User: Which surface does this nanobody cover on its target, a 4Fe-4S binding protein from Actinomycetota?

Target: MSKDYAFSHDPKRCIKCYTCEIACKQWRGIDPGAFKLRRVYEVTTGSFPQVTRTFHSIACMHCPDAPCIPACSPGAISKNPADGIVRVDASKCNGCRECLEACPFSVPAFDSDGIMHLCDLCADRLAYGKQPICVEACPTHALRWRLSEKGCG

Starting nanobody: QVQLQESGGGLVMTGGSLRLSCAVSGRTHDTYIVAWFRQAPGKEREFVSGMVFVINLTYSADSVKDRFTISRDKTKNTVYLQMNSLKPEDTAVYYCAARSNPYEYYLGSPDFYKYWGQGTQVTVSS

Folding the sequences together gives this model.
């Protein structure tokens, strides 16, 4: 009965519009500023004058064996096997940042009080059959998602 | 605060292989990029290969991309550079370099990296 969601992001289709970040903030009521759950990274490769820039949108991947969970000694981070979503209980978070070091994607984000937050796959939208707001908002469909079910293997 | 220690250098014949290690220690809880640079005598330090952890992206210079592979063992906080089909022109001191997680990454620029190791000598004989 486990579910695993997977985001994918195609840098070739991404136009660096940052709409995915903005849509996420608006849906979750996050003010403008550095605190964000989905981040667009700009990577420059090559040598001047032959340089290439790519853009990469990343948020919590809701990993099957999420390393952030055992790293959180207060037990604030859990994954619900029914929906596969990694969630944070803010009342248990002590701000130690061990989850940030444990995450291979460094997606744990800390608000002004030092409390950790993660993308929750827009669980409220999924409950009504809608896709995450960041995927919905991406104009070039560079950002996609799908349910990856652990089947009968 | 972050310390880098290279190892695995040495003398090898043309066509041989070496694996360099970069052990990362100290304050490691921030997201990092780790890259390998090399410097031959009389030349400027040049980018070899780099890894951006947050997006699991690797990139190697054109001169080595078919022969060198960068990888990571997160449990050991170690980044590796596997060097195959070595040539005399690969002879250099190899350095690993690192930086905290910025929103913009400049893999090929030495000035982008804050932390540097002492280097390990690789010598490829004909």
């Amino acid at each position: 009965m486990s579910k695993d969601y997977a985001f994918s992001h195609d840098p070739k289709r991404c136009i660096k519009c940052y709409t995915c970040e903005i849509a996420c903030k608006q849906w979750r009521g996050i003010d403008p500023g550095a605190f964000k759950l989905r981040r667009v990274y700009e990577v420059t490769t090559g040598s001047f004058p032959q340089v290439t820039r790519t853009f990469h949108s990343i948020a919590c991947m809701h990993c099957p064996d999420a390393p952030c969970i055992p790293a959180c000694s207060p037990g604030a981070i859990s994954k619900n096997p029914a929906d596969g979503i990694v969630r944070v209980d803010a009342s248990k978070c002590n701000g130690c940042r061990e989850c940030l070091e444990a995450c291979p994607f460094s997606v744990p984000a800390f608000d002004s009080d030092g409390i950790m937050h993660l993308c929750d796959l827009c669980a409220d939208r999924l409950a009504y059959g809608k896709q995450p707001i960041c995927v919905e908002a991406c104009p070039t469909h560079a950002l996609r998602w799908r349910l990856s079910e652990k089947g009968c293997g | 605060q972050v310390q880098l220690q290279e190892s695995g250098g040495g003398l090898v014949m043309t066509g041989g292989s070496l694996r360099l290690s970069c052990a990362v220690s100290g304050r490691t809880h921030d997201t990092y990029i780790v890259a390998w640079f090399r410097q031959a005598p009389g030349k400027e330090r040049e980018f070899v290969s780099g890894m951006v952890f947050v997006i699991n992206l690797t990139y190697s210079a054109d001169s080595v991309k078919d022969r060198f592979t960068i990888s990571r063992d997160k449990t050991k906080n170690t980044v590796y550079l596997q060097m195959n089909s070595l040539k005399p022109e690969d002879t250099a001191v190899y350095y690993c370099a690192a930086r905290s997680n910025p929103y913009e990454y400049y893999l090929g620029s030495p000035d982008f990296y804050k932390y540097w190791g002492q280097g390990t000598q690789v010598t490829v004989s004909s």

Advisor: It covers the target's strand from R39 to T45, the strand residues H56 and I58, and a helix and loop around E101 to F105. The nanobody's CDR3 pairs backbone to backbone with the first strand, CDR2 lies against Y41 and its surroundings, and CDR1 reaches E101. Numbering is sequential along each chain, without an antibody scheme.

All structures and effects here are computed predictions, not measurements. Each variant is made from, and compared with, the incumbent, meaning the best design so far.

User: Which direction does binding move with N101Y in CDR3?

Advisor: Downward, in the prediction. The nanobody's N101 only grazes the target's Y41, and with tyrosine the complex has no reliable modelled arrangement. The ring may be too bulky here.

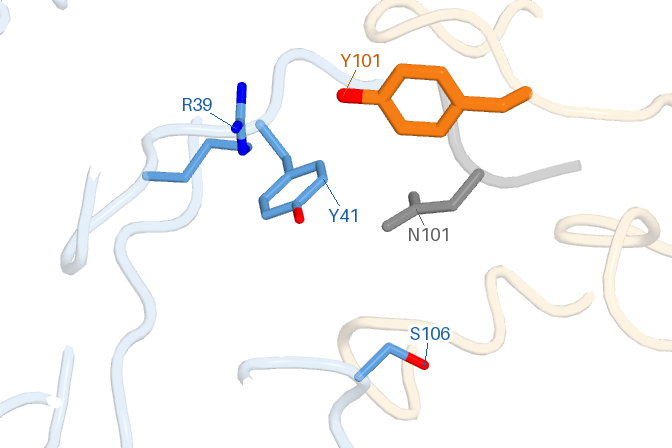
N101Y near the target's R39, Y41 and S106, with the old side chain gray, the new one orange and target residues blue. Throughout, dashed lines are the polar contacts of just the one model drawn; the discussion ignores those that don't recur across predictions.

User: What does L107A, also in CDR3, do to the strength of the complex?

Advisor: It is predicted to weaken it. The nanobody's L107 forms a backbone hydrogen bond with the target's T44. Alanine could make that bond too, yet its placement on the target is uncertain, so the leucine side chain may help seat the loop.

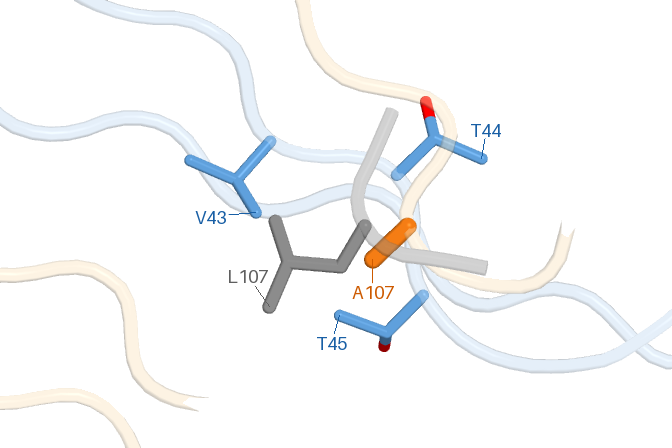
L107A beside the target's V43, T44 and T45.

User: Which direction does affinity move with N101W?

Advisor: Predicted affinity falls. Tryptophan replaces the asparagine's light touch on the target's Y41, and no dependable binding geometry emerges. As with tyrosine, size is a plausible cause.

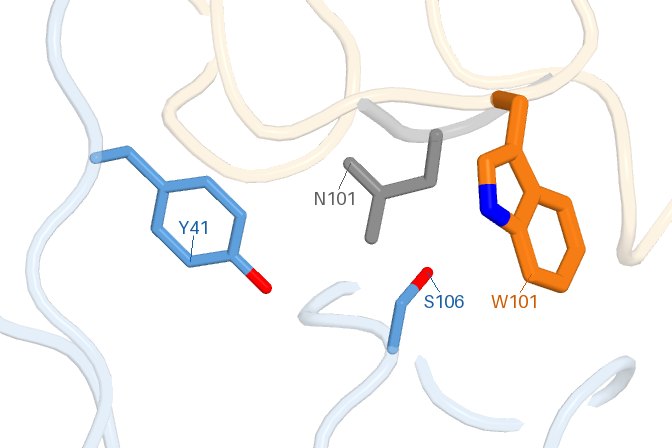
N101W with the target's Y41 and S106.

User: Where does binding go with T28N in CDR1 and V54S in CDR2 together?

Advisor: Down, as modelled. The nanobody's T28 hydrogen-bonds to the target's E101, and its V54 rests against the target's Y41 and F105. The variant cannot be docked with confidence. Serine would offer those rings less nonpolar surface, but either mutation could be responsible.

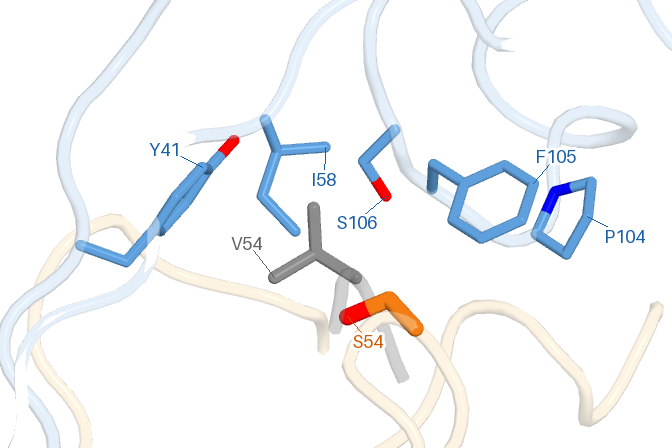
V54S among the target's Y41, I58, P104, F105 and S106.

User: What does I55H in CDR2 do to the complex?

Advisor: It is expected to weaken it. The nanobody's I55 nestles against the target's H56 and I58, whereas the histidine variant has no trustworthy position. A flat, polar ring probably suits this patch less well than an aliphatic side chain.

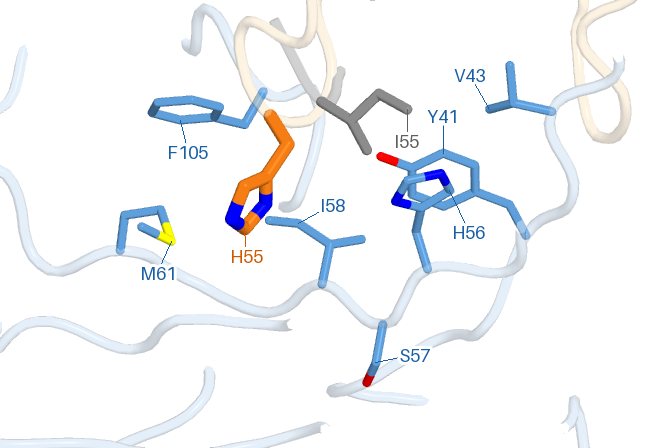
I55H with the target's Y41, V43, H56, I58 and nearby residues.

User: And which way does affinity move with I55K?

Advisor: Downward, by prediction. Lysine replaces the isoleucine that meets the target's H56 and I58, and how the chains fit together becomes unclear. Bringing a charge into a largely nonpolar patch is likely costly.

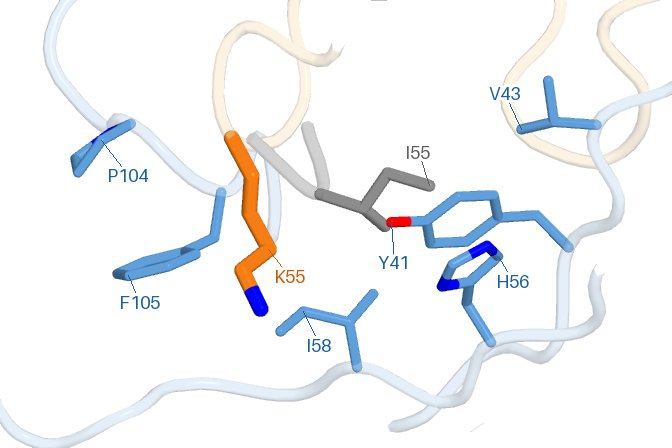
I55K with the target's Y41, V43, H56, I58, P104 and F105.

User: Which direction does binding move with N56Q in CDR2 plus Y105F in CDR3?

Advisor: Upward in the prediction, making this variant the incumbent. The nanobody's N56 has no consistent contact, while the longer glutamine reaches the target's F105. At nanobody position 105, phenylalanine keeps the tyrosine's contacts with the target's Y41 and V43 and its backbone bonds to E42 and T44, so the hydroxyl looks dispensable.

Elsewhere, the nanobody's E104 gains a salt bridge to the target's K16, and its L57 leaves the target's V43. Neither mutation can be credited alone.

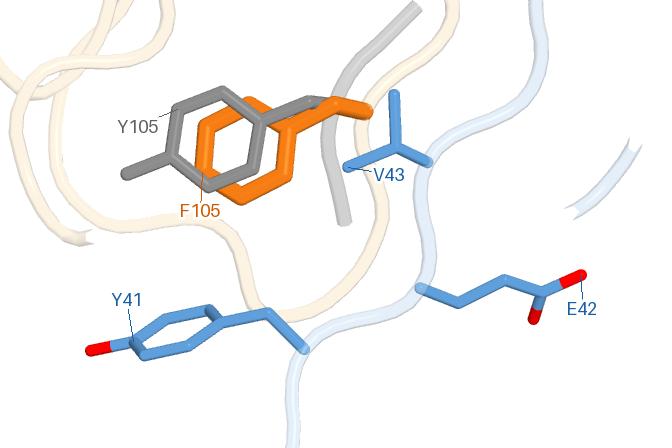
Y105F against the target's Y41, E42 and V43.

User: What does L107H do to the strength of the complex?

Advisor: It weakens it greatly, according to the prediction. Leucine's backbone bond to the target's T44 gives way to a complex with no well-defined arrangement. Taken with alanine, this suggests that the position needs both bulk and nonpolar character.

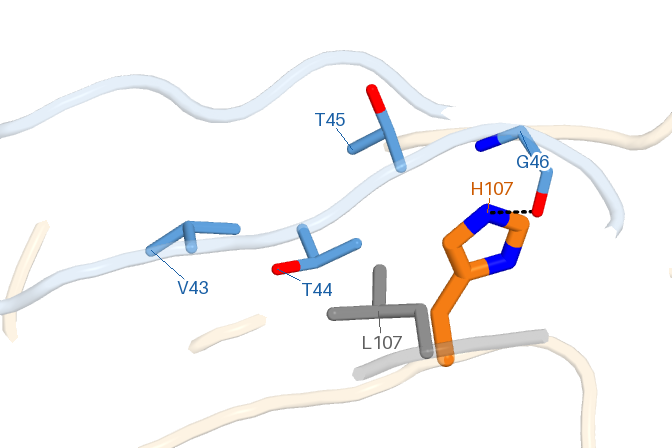
L107H alongside the target's V43 through G46.

User: How does affinity move with F53G and Y59Q, both in CDR2?

Advisor: Computed affinity drops. Nanobody position 53 brushes the target's P104 before and after, and glutamine keeps the tyrosine's contact with the target's T45. The nanobody's L57 even regains the target's V43. These contacts don't explain the drop, though losing two aromatic rings might loosen the loop.

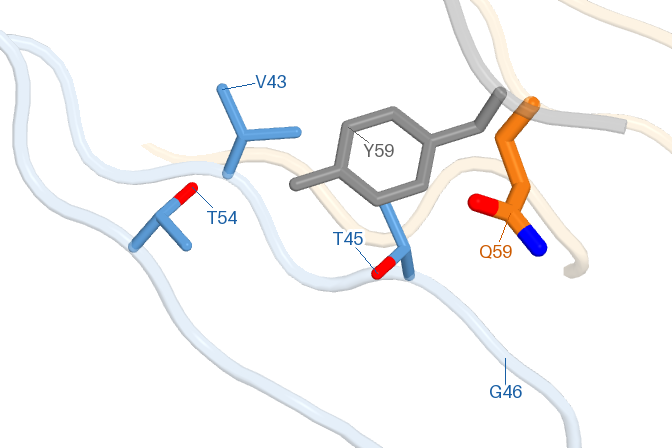
Y59Q near the target's V43, T45, G46 and T54.

User: Which direction does binding move with I55L?

Advisor: Predicted binding rises, and this becomes the incumbent. Isoleucine touches the target's H56 and I58, while leucine touches H56 and Y41. The nanobody's Q56 also gains the target's P104, and its Y59 and L107 both gain the target's V43, although its H29 loses the target's L100.

Leucine stays nonpolar, unlike histidine or lysine, and branches farther from the backbone than isoleucine, which may let the neighboring residues settle closer.

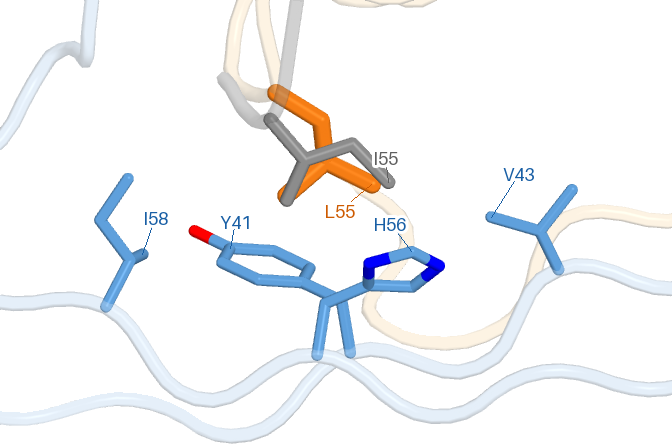
I55L among the target's Y41, V43, H56 and I58.

User: What does G108Q in CDR3 do to the complex?

Advisor: Nothing notable in the prediction, so the incumbent stays. Glycine skims the target's T44 and G46, and glutamine lies more fully against G46. There seems to be room for a side chain, but the added contact brings no clear benefit.

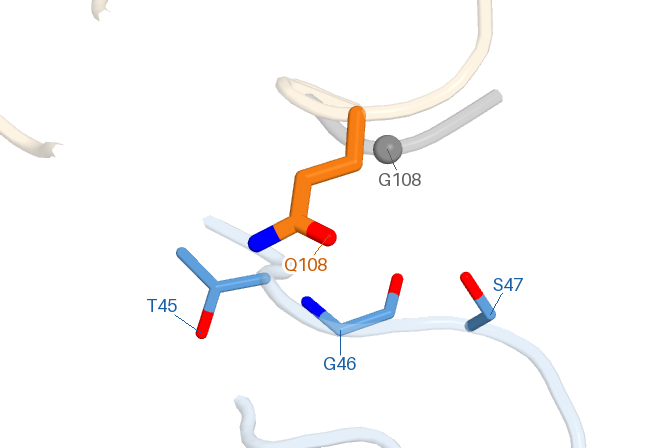
G108Q beside the target's T45, G46 and S47.

User: Which way does affinity move with P102I in CDR3?

Advisor: Nowhere much; predicted affinity stays put, as does the incumbent. Proline and isoleucine both make only glancing contact with the target's Y41, and the loop apparently manages without proline's rigidity.

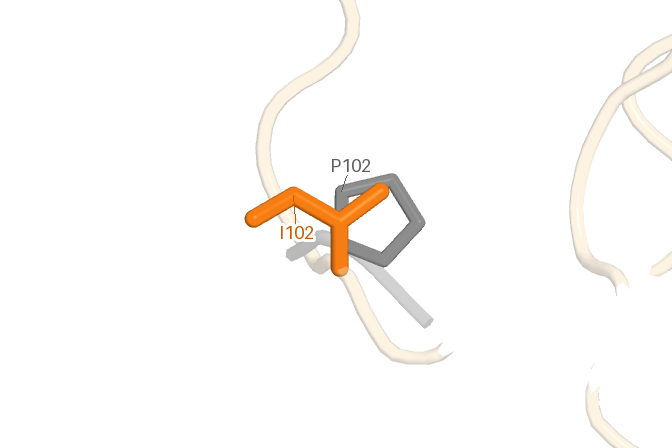
P102I, with no target residue close enough to be drawn.

User: Where does binding go with Y32G in CDR1?

Advisor: Upward, as modelled, so this variant takes over as incumbent. Neither tyrosine nor glycine keeps a contact with the target, and the nanobody's E104 stops pressing against the target's E42. Easing an encounter between two negative charges could help, but they remain close, and the contacts offer no firm explanation.

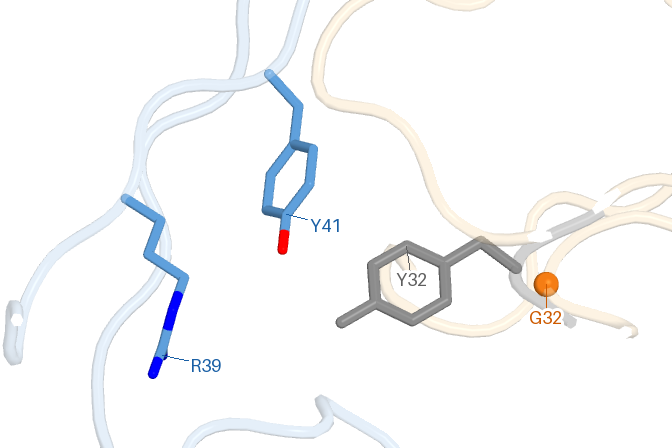
Y32G with the target's R39 and Y41.

User: What do Q56V and P102F together do to the strength of the complex?

Advisor: They are predicted to weaken it. Valine keeps the glutamine's contacts with the target's P104 and F105 but cannot make its hydrogen bond to the P104 backbone. Phenylalanine, like proline, scarcely reaches the target's Y41, and the nanobody's E104 again presses against the target's E42. The lost bond is a plausible cause, though the two mutations are not separated.

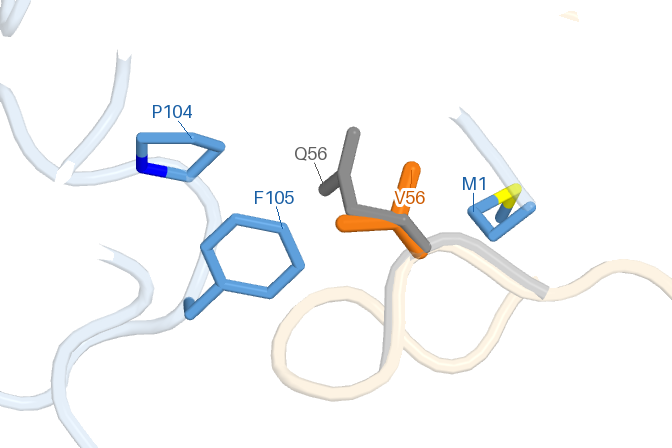
Q56V near the target's M1, P104 and F105.

User: Which direction does affinity move with V54T and Y59K?

Advisor: Sharply downward, in the prediction. At nanobody position 54, threonine keeps the target's Y41 but loses its F105. At 59, lysine keeps the target's T45 but loses V43, which the nanobody's L57 picks up. Both mutations give up a nonpolar contact, and either or both could account for the fall.

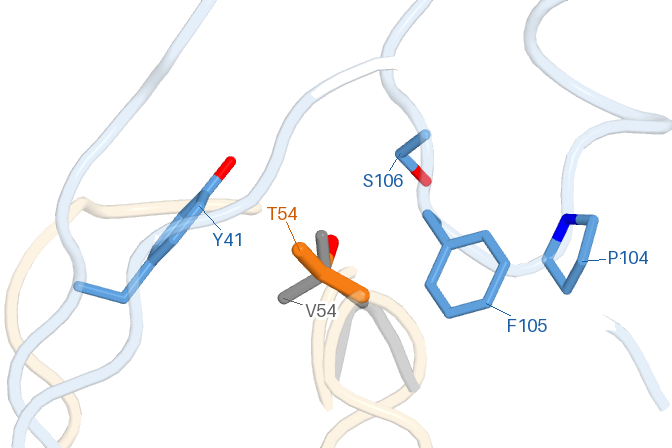
V54T with the target's Y41, P104, F105 and S106.

User: How does binding move with N101Y on the present incumbent?

Advisor: Predicted binding falls steeply. Where asparagine grazes the target's Y41, tyrosine lies against the target's S106 and hydrogen-bonds to it, while the nanobody's E104 crowds the target's E42. A new bond does not guarantee a gain, and accommodating the ring may disturb CDR3.

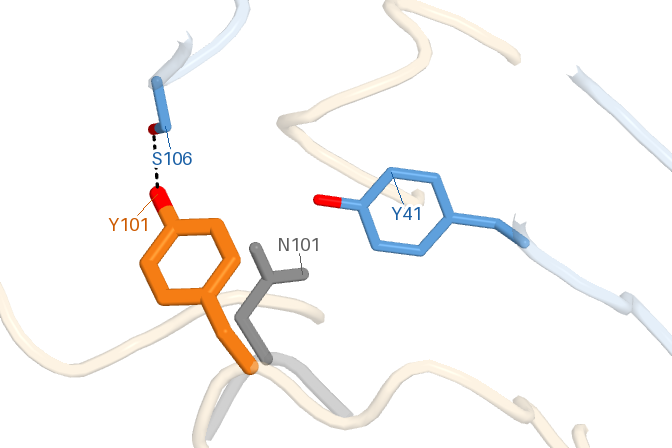
N101Y beside the target's Y41 and S106.

User: What does N101W do to the complex in this background?

Advisor: It is expected to weaken it greatly. Tryptophan trades the faint contact with the target's Y41 for one with S106, without a hydrogen bond. Both aromatics fare poorly in both backgrounds, which points to bulk or to the loss of something asparagine does for the loop.

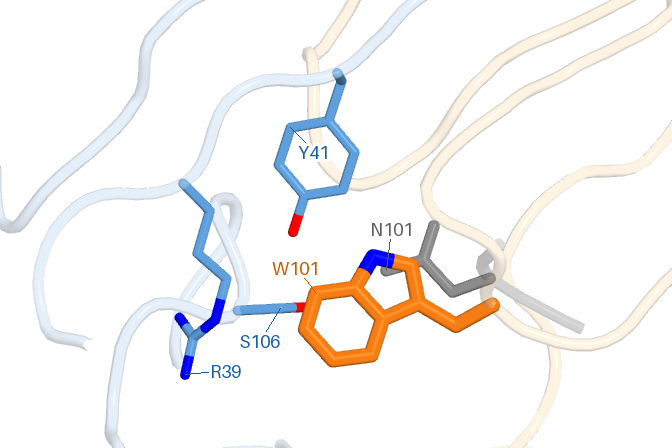
N101W with the target's R39, Y41 and S106.

User: Which design comes out best overall?

Advisor: The incumbent carrying Y32G, I55L, N56Q and Y105F. Its predicted binding is far better than the starting design's, and its interface is modelled with confidence.

Final nanobody: QVQLQESGGGLVMTGGSLRLSCAVSGRTHDTGIVAWFRQAPGKEREFVSGMVFVLQLTYSADSVKDRFTISRDKTKNTVYLQMNSLKPEDTAVYYCAARSNPYEFYLGSPDFYKYWGQGTQVTVSS

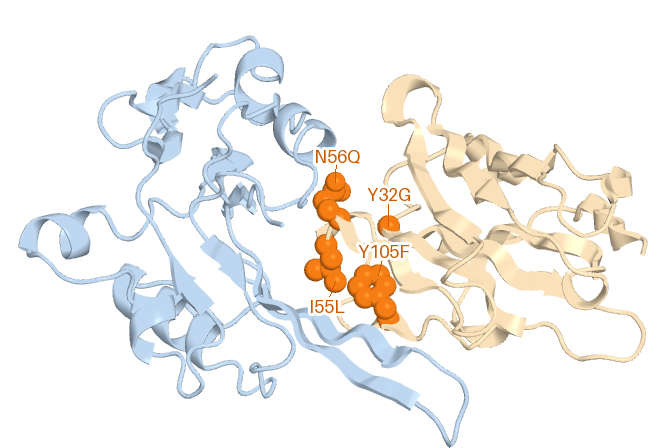
The whole final complex, with the target pale blue, the nanobody pale orange and side chains that differ from the start as orange spheres.

User: So what does this target want from a binder?

Advisor: The predictions favor a CDR3 that pairs with the target's E42 and T44 through the backbone at nanobody positions 103, 105 and 107. Aromatics at 103 and 105 cover the target's R39, Y41 and V43, the nanobody's Y106 meets T44, and leucine at 107 lies over V43 and T45. The nanobody's E104 pairs with the target's K16, and its framework K74 bonds to the target's E101 backbone.

In CDR2, they favor leucine at 55, against the target's Y41, H56 and I58 in the final model. Valine at 54 and tyrosine at 59 supply further nonpolar contact, and glutamine at 56 bonds to the target's P104 backbone, although evidence for these three comes only from paired mutations. Glycine is preferred to tyrosine at nanobody position 32, while 102 and 108 tolerate isoleucine and glutamine, respectively.

The predictions argue against large aromatics at nanobody position 101, histidine or lysine at 55, and alanine or histidine at 107, and less firmly against polar replacements at 54 and 59.